# Antibody substitutions against a LuxR-related regulator

The target, a LuxR C-terminal-related transcriptional regulator from Sutterellaceae: MNLYSQLTEHQKKVVSLVAKGLTCSIIGERLGKSRRTIERHRGNVLRILRVDTPEELNNILAQISNGS

The starting antibody Fv: VH: EVQLQQSGTVLARPGTSVKMSCKASGYTLTDYSMHWVKQRPGQGLEWIGSINPYYGSINYKQKFKGKAKLTAVTSASTAYMEVNSLTNEDSAVYYCTRLIPWDGEDYWGQGTLVTVSA VL: DIQMTQTTSSLSASLGDRVTIGCRASQDIGRYLNWYQQKPDGAVRLLIYYNDELYSGVPSRFSGSGSGTHFSLTISNLEQEDIGTYFCHQSLSIRQTFGSGTKLEIK

The predicted pose of the binder on its target:
């Protein structure tokens, strides 16, 4: 059950910024990528983590951060 | 090739229940949630709920809590929806779908027609 | 739950026309707005996802625009095959929602 370990370091970085509430546009500015590139990377993360929506993603990330 | 094959037309009496199926092929059922959508004649699409077989989570639109029951049998690659206490308002086409708004991921079943009549 | 409003329930237009279908969300959904087409035979397909991304195989005469709470689908150079009902859909929240639909007919 270690789906998070399947993420690349770049994907983990994108996910951490999403969890902080940043938009894909702002994440793109910070990482030197277009908004669309970040959106594609987030979409891949949703698939790896087997969730469909940003709300579900945030719930998963809260569990990982909390250690719960 | 991903396919979602739904069970056939149901003619039902008021007060009974119906259990319909959605057989997934071309992918592993636990990799994606299954969503169910209702459409009454001449009406729009209405989200009923979803089941995530990997995490075991089930979510319903409020009006369908206690009315619809979502299950999945991973070994049969099949998701199910049961609708209880049928009334005329339950006469509809019911779709299963992965409901993933992303390129290459859009898959819908063909729909199951349920007709409830005295 | 997030309400999705399509105030126009039906449209009638001529071949070659440009039509625009509107959709409003009851709260800010960012860009998590998608457009589905339902053909008269009942088949449903995704046209536009994440506000303005064209699904592969969908003709480029379809485009999406908007953000936040106001969104639109534009069909340029209307063709006979575009007959059907168009639904907006939000995928921000777990309890996803569709608009009521806009039926498009060709005169």
């Amino acid at each position: 059950m270690n789906l998070y370990s399947q993420l690349t370091e770049h994907q983990k970085k994108v996910v951490s910024l999403v969890a902080k509430g940043l938009t894909c546009s702002i994440i793109g500015e910070r990482l030197g990528k277009s908004r669309r590139t970040i959106e594609r990377h987030r979409g891949n993360v949703l698939r790896i983590l087997r969730v469909d929506t940003p709300e579900e993603l945030n719930n998963i990330l809260a569990q990982i951060s909390n250690g719960s | 090739e991903v396919q979602l094959q739904q069970s056939g037309t149901v003619l039902a009496r008021p007060g009974t229940s119906v259990k319909m199926s959605c057989k997934a092929s071309g992918y592993t059922l636990t990799d994606y949630s299954m969503h169910w959508v209702k459409q009454r004649p001449g009406q729009g699409l209405e989200w009923i709920g979803s089941i995530n077989p990997y995490y075991g989570s089930i979510n319903y639109k409020q009006k369908f809590k206690g009315k619809a029951k979502l299950t999945a049998v991973t070994s049969a690659s099949t998701a199910y929806m049961e609708v209880n206490s049928l009334t005329n308002e339950d006469s509809a086409v019911y779709y299963c779908t992965r409901l993933i708004p992303w390129d290459g991921e859009d898959y819908w079943g063909q729909g199951t027609l349920v007709t409830v009549s005295a | 739950d997030i309400q999705m409003t399509q105030t126009t329930s039906s449209l009638s237009a001529s071949l070659g026309d440009r039509v625009t279908i509107g959709c409003r969300a009851s709260q800010d959904i960012g860009r998590y707005l998608n457009w589905y087409q339902q053909k008269p035979d009942g088949a449903v397909r995704l046209l536009i996802y994440y506000n303005d991304e064209l699904y592969s195989g969908v003709p480029s005469r379809f485009s999406g625009s908007g953000s936040g709470t106001h969104f639109s689908l534009t069909i340029s150079n209307l063709e006979q095959e575009d007959i059907g009902t168009y639904f907006c859909h939000q995928s921000l929240s777990i309890r996803q929602t569709f608009g009521s639909g806009t039926k498009l007919e060709i005169k």

The site spans helices carrying target Arg35, Glu39, Arg42, Arg47, Glu55 and Glu56, and a loop from Arg50 to Thr53. Numbering runs sequentially along each chain, without an antibody scheme. All structures and binding effects here are computed, and none are measured.

## Both sides of the site

The starting design is the current lead. One mutant puts histidine in place of heavy-chain Ser33, serine in place of heavy-chain Tyr54 and glutamine in place of light-chain Tyr32. Ser33 hydrogen-bonds to target Asp52, Tyr54 rests on target Leu3 and Arg50, and Tyr32 touches target Arg42 and Pro54. Predicted affinity is far lower. No reliable pose emerges, and any of the three could be responsible.

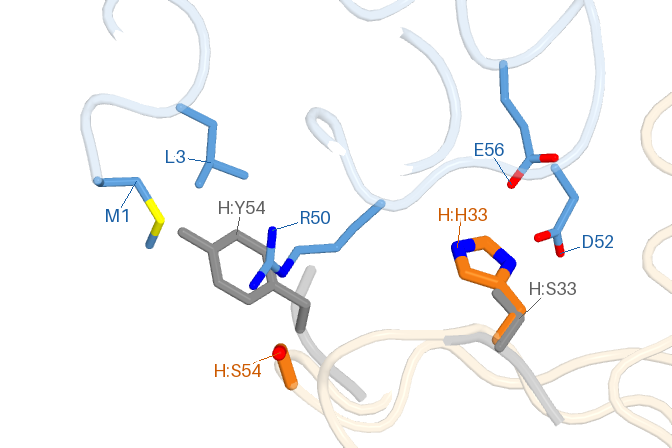
Heavy-chain Ser33 to histidine and Tyr54 to serine, overlaid on the earlier pose near target Leu3, Arg50 and Asp52, with old side chains gray, new ones orange and the target blue. Each close-up shows one of several predicted models, with close polar atoms joined by dashes; some don't hold up in repeat predictions, and the text doesn't count them.

Glutamine replaces light-chain Arg31, which pairs with target Glu39 but crowds target Arg35, and valine replaces light-chain Tyr50, which hydrogen-bonds to target Glu39 and Arg42. Predicted affinity is about unchanged, so the current lead stays. Gln31 meets target Thr23, while Val50 only grazes Arg42. Relief from charge repulsion may offset the lost bonds.

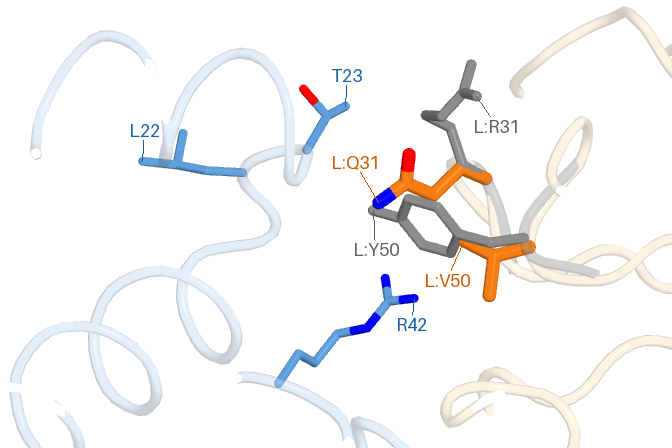
Light-chain Tyr50 to valine and Arg31 to glutamine near target Thr23 and Arg42, with the old binder overlaid on the new pose.

Asparagine goes in place of heavy-chain Asp31, tyrosine in place of light-chain Arg31 and threonine in place of light-chain Ile94. The originals meet target Arg50, Arg35 and Glu39, and Glu55 and Glu56, respectively. Predicted affinity holds about level, and the mutant is set aside. Asn31 hydrogen-bonds to Arg50, Tyr31 finds no steady partner, and Thr94 bonds to target Thr53 and Glu55, perhaps compensating for the lost salt bridges.

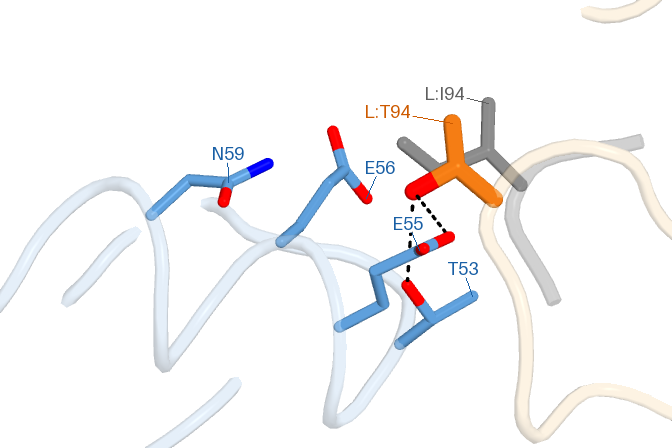
Light-chain Ile94 to threonine beside target Thr53, Glu55 and Glu56.

## Around the target's Arg50–Thr53 loop

Heavy-chain Tyr55, which bonds to the target's Leu49 backbone and lies against Arg50 and Ile60, becomes glutamate. Light-chain Leu92, resting on target Pro54, becomes tyrosine. Predicted affinity is much lower, with no dependable pose. Losing the ring at 55 or crowding Pro54 could explain it.

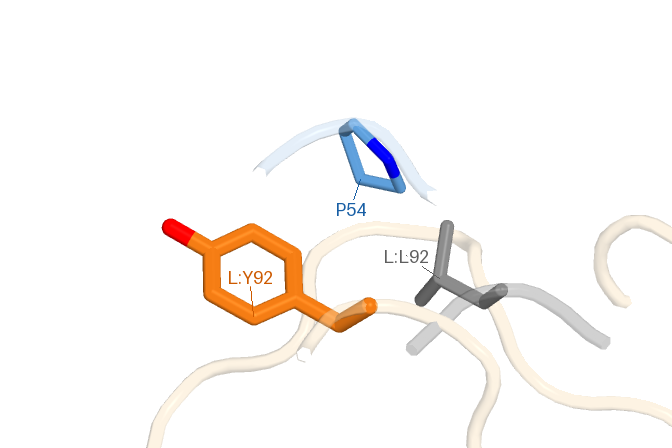
Light-chain Leu92 to tyrosine beside target Pro54.

Tyrosine replaces heavy-chain Ser33, the partner of target Asp52, and glutamate replaces heavy-chain Ile100, which grazes target Arg47 and Asp52. Tyrosine also replaces light-chain Glu53, paired with target Arg36. The mutant has far lower predicted affinity and an uncertain pose. Bulk and negative charge beside Asp52 are both suspects.

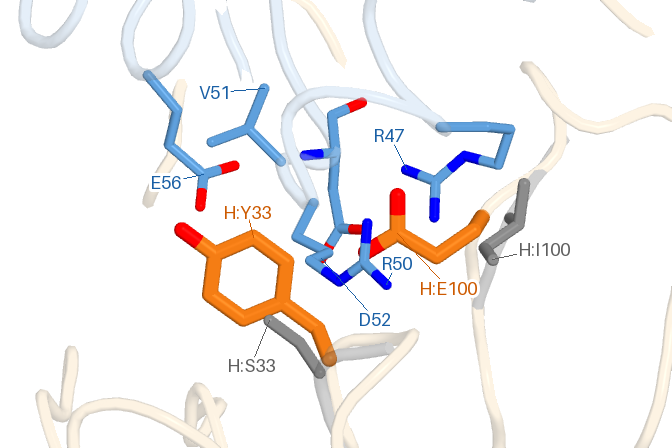
Heavy-chain Ser33 to tyrosine and Ile100 to glutamate, overlaid on the earlier pose near target Arg47 and Asp52.

Tryptophan takes the place of heavy-chain Ser33. Isoleucine replaces light-chain Leu92, on target Pro54, and aspartate replaces light-chain Ser93, which skims target Thr53 and Glu55. Again predicted affinity is far lower and the pose unresolved. Every ring tried at 33 accompanies this result, suggesting limited room, though none is tested alone.

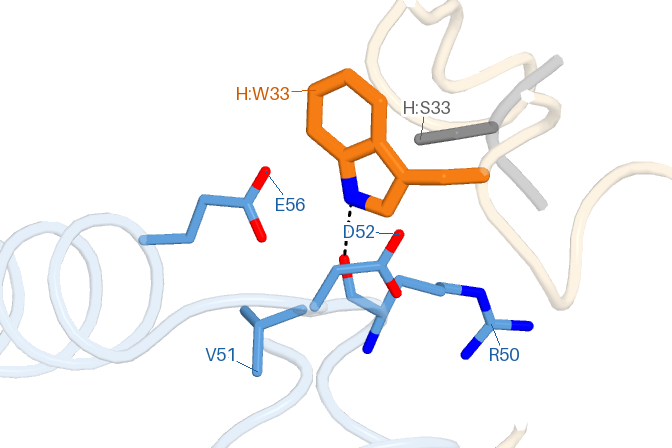
Heavy-chain Ser33 to tryptophan near target Arg50, Asp52 and Glu56.

Another mutant has asparagine in place of heavy-chain Ser33 and arginine in place of light-chain Gln96, which lies against target Thr53. Predicted affinity is higher, and this becomes the current lead. Asn33 hydrogen-bonds to target Asp52 and Glu56, while Arg96 forms a salt bridge with Asp52 and bonds to its backbone. Heavy-chain Asn52 also reaches Glu56. A compact donor and a positive charge plausibly suit these acids, though their shares cannot be separated.

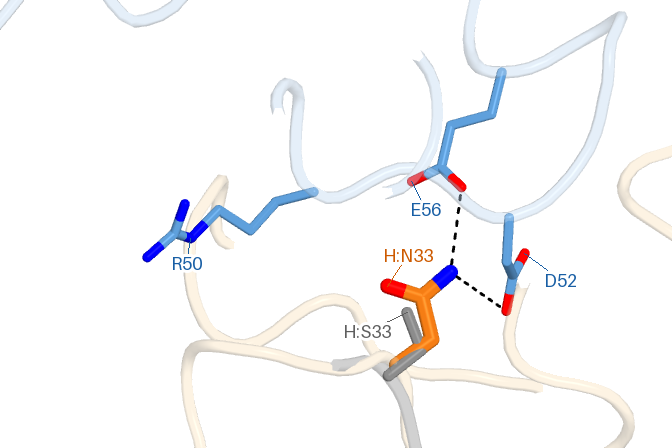
Heavy-chain Ser33 to asparagine near target Asp52 and Glu56.

## The acidic patch and its neighbors

Lysine replaces heavy-chain Asn33, bonded to target Asp52 and Glu56. On the light chain, threonine replaces Ser91, which brushes target Asp52 through Pro54, and histidine replaces Ile94, against target Glu55 and Glu56. Predicted affinity comes out lower. Lys33 forms salt bridges with Asp52 and Glu56, and His94 bonds to Glu55, but heavy-chain Asn52 and light-chain Arg96 each lose a hydrogen bond. The longer lysine may disturb its neighbors.

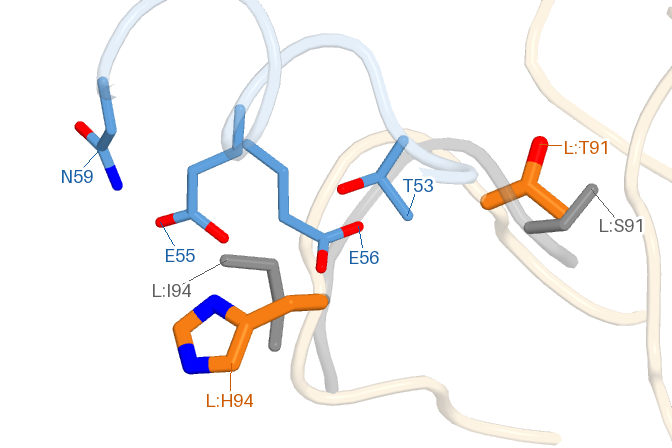
Light-chain Ile94 to histidine and Ser91 to threonine near target Thr53, Glu55 and Glu56.

Serine goes in place of both heavy-chain Asn33 and light-chain Arg96, partners of target Asp52, and isoleucine in place of heavy-chain Asp103, paired with target Arg47. The result is far lower predicted affinity. The pose shifts, Ser96 and Ile103 lose steady contact, and heavy-chain His35 releases Asp52, although Ser33 still bonds to it. Removing both salt bridges probably matters.

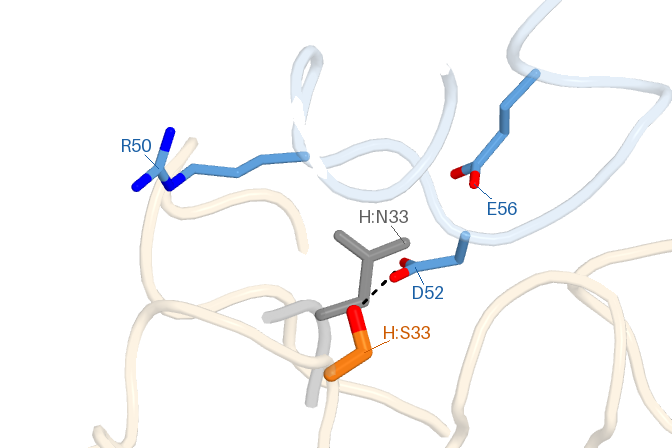
Heavy-chain Asn33 to serine near target Asp52 and Glu56.

Lysine replaces heavy-chain Asn52, bonded to the target's Arg50 backbone and Glu56, and also light-chain Ile94, against target Glu55 and Glu56. Isoleucine replaces heavy-chain Tyr55, on target Leu49, Arg50 and Ile60. Predicted affinity is lower. In a shifted pose, Lys52 pairs with Glu56, Lys94 gains no salt bridge and Ile55 loses contact. The added charge apparently cannot make up for the missing tyrosine.

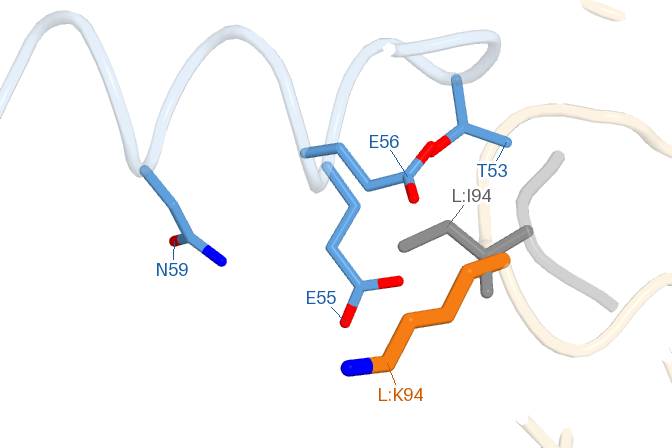
Light-chain Ile94 to lysine beside target Glu55 and Glu56.

Heavy-chain Ser57, just brushing target Glu56, becomes phenylalanine, and light-chain Arg96, paired with target Asp52, becomes lysine. This mutant has lower predicted affinity. Phe57 reaches target Ile60 and Gln63, and Lys96 keeps the salt bridge without the backbone bond. Arginine's broader set of donors may fit better, but the phenylalanine could also be responsible.

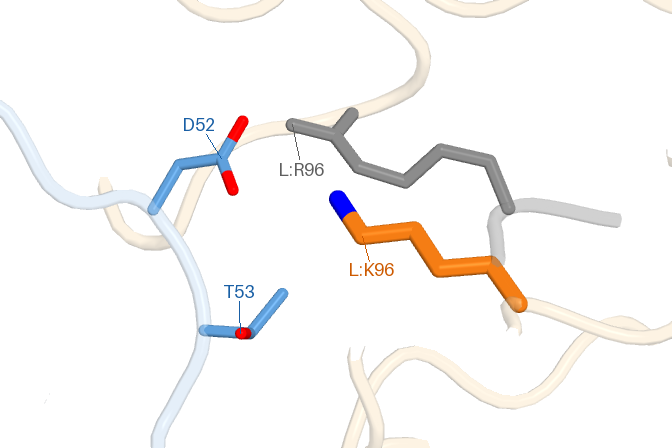
Light-chain Arg96 to lysine beside target Asp52 and Thr53.

On the heavy chain, isoleucine replaces Asp31, lysine replaces His35 and glutamate replaces Asp103. The originals engage target Arg50, Asp52 and Arg47, respectively. Predicted affinity is far lower, and no trustworthy pose remains. Altering these polar contacts together may be too disruptive.

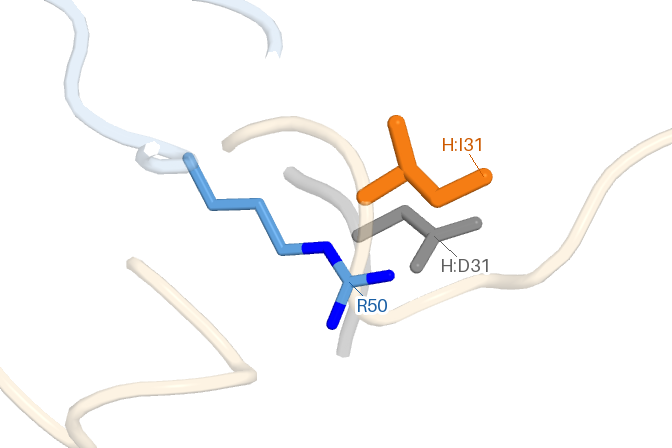
Heavy-chain Asp31 to isoleucine beside target Arg50.

## The third heavy-chain loop and first light-chain loop

Phenylalanine goes in place of heavy-chain Ile100, which has no steady contact, and glutamine in place of heavy-chain Trp102, on target Gly43, Leu46 and Asp52. Glutamine also replaces light-chain Arg31, paired with target Glu39 but near Arg35 and Arg36. Predicted affinity is higher, making this the current lead. Phe100 takes over the packing on Leu46 and Asp52, Gln102 touches Gly43, and Gln31 meets target Thr23. Light-chain Asp52 now pairs with Arg35. Less repulsion may help, although Gln31 brings no net gain in its earlier combination.

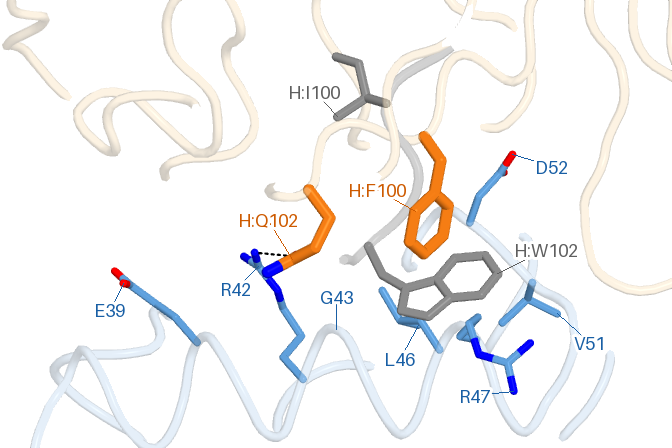
Heavy-chain Trp102 to glutamine and Ile100 to phenylalanine near target Gly43, Leu46 and Asp52, with the old binder overlaid on the new pose.

Leucine replaces both heavy-chain Phe100, on target Leu46 and Asp52, and light-chain Gly30, while glutamate replaces light-chain Tyr55. Neither light-chain original has a steady target contact. With higher predicted affinity, this mutant becomes the current lead. Leu100 stays against Asp52, Leu30 reaches target Gly21, and the new glutamate has no steady partner. The extra packing at Gly21 is one possible reason.

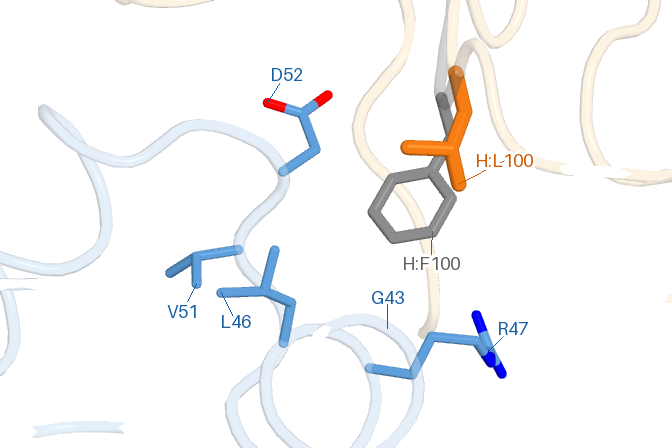
Heavy-chain Phe100 to leucine near target Leu46 and Asp52.

On the light chain, Leu30, against target Gly21, returns to glycine, and Arg96, paired with target Asp52, returns to glutamine. Predicted affinity is lower. The Gly21 contact and salt bridge vanish, as does heavy-chain His35's bond to Asp52. Either reversal, or both, could account for the drop.

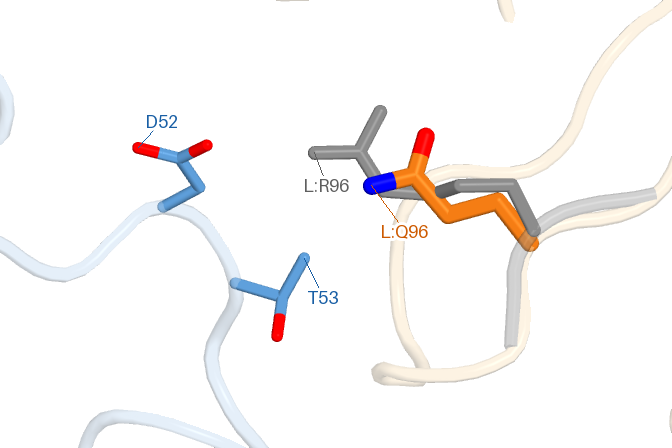
Light-chain Arg96 to glutamine beside target Asp52 and Thr53.

## The edges of the site

Tryptophan replaces both heavy-chain Asn52, bonded to target Arg50 and Glu56, and heavy-chain Tyr54, on target Leu3 and Arg50. Histidine replaces light-chain Ile94, against target Glu55 and Glu56. Predicted affinity ends up much lower. Trp52 lies along the target loop without those hydrogen bonds, Trp54 loses Leu3, and His94 no longer rests on Glu55. Bulk seems a poor trade for these specific contacts.

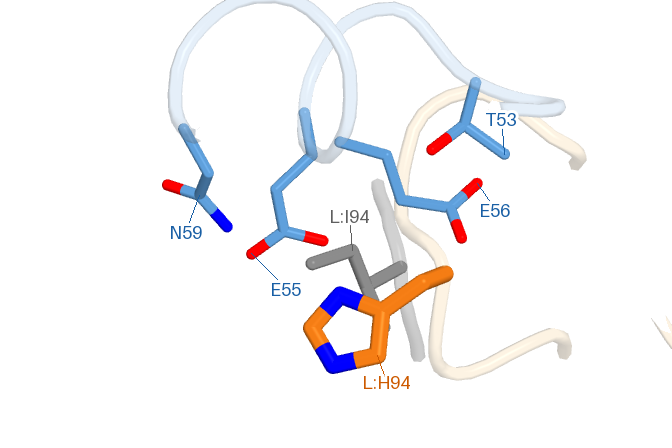
Light-chain Ile94 to histidine beside target Glu55 and Glu56.

Arginine goes in place of heavy-chain Gln102, which grazes target Gly43 and Leu46. On the light chain, phenylalanine replaces Leu30, on target Gly21, and glutamine replaces Leu92, on target Pro54. The mutant's predicted affinity is far lower. Arg102 bonds to the Gly43 backbone and the other two keep their contacts, while light-chain Tyr50 loses target Arg35. These changes do not readily explain so large a drop.

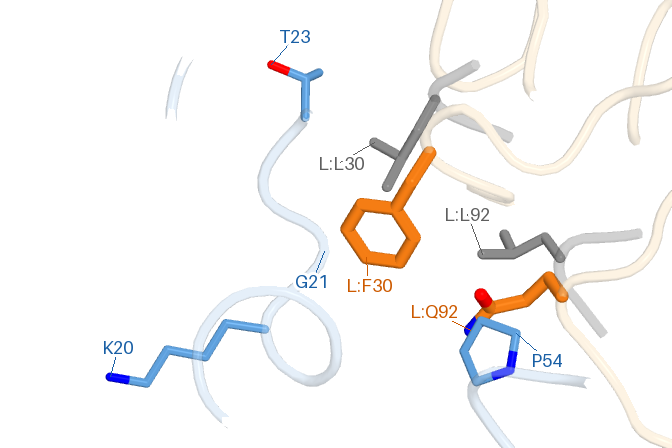
Light-chain Leu92 to glutamine and Leu30 to phenylalanine near target Gly21 and Pro54.

## What the target wants

The best design carries heavy-chain Asn33, Leu100 and Gln102 with light-chain Leu30, Gln31, Glu55 and Arg96. Its modelled interface is confident, and its predicted affinity is far higher than the starting design's.

Its sequence: VH: EVQLQQSGTVLARPGTSVKMSCKASGYTLTDYNMHWVKQRPGQGLEWIGSINPYYGSINYKQKFKGKAKLTAVTSASTAYMEVNSLTNEDSAVYYCTRLLPQDGEDYWGQGTLVTVSA VL: DIQMTQTTSSLSASLGDRVTIGCRASQDILQYLNWYQQKPDGAVRLLIYYNDELESGVPSRFSGSGSGTHFSLTISNLEQEDIGTYFCHQSLSIRRTFGSGTKLEIK

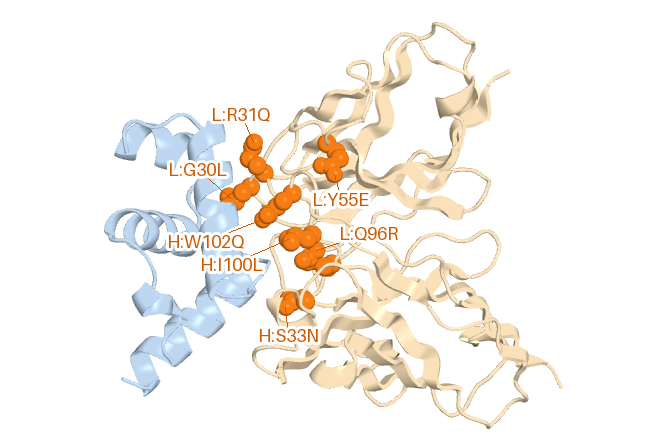
The final complex, with the target pale blue, the binder pale orange and side chains that differ from the start as orange spheres.

The predictions favor surrounding target Asp52 with hydrogen-bond donors and a well-placed positive charge: heavy-chain Asn33 and His35, and light-chain Arg96. Heavy-chain Asn52 joins Asn33 in bonding to target Glu56, while heavy-chain Asp31, Tyr54 and Tyr55 supply an acid and aromatic packing around target Arg50.

They also favor leucine at heavy-chain 100 and light-chain 30 and 92, against target Asp52, Gly21 and Pro54. Near target Arg35 and Arg36, the preferred arrangement has a neutral light-chain 31 and acids at light-chain 52 and 53.

They argue against rings at heavy-chain 33, tryptophan at heavy-chain 52, removing heavy-chain Tyr55, and adding lysines simply because the patch is acidic. Since every mutant combines substitutions, each single-position preference remains an inference.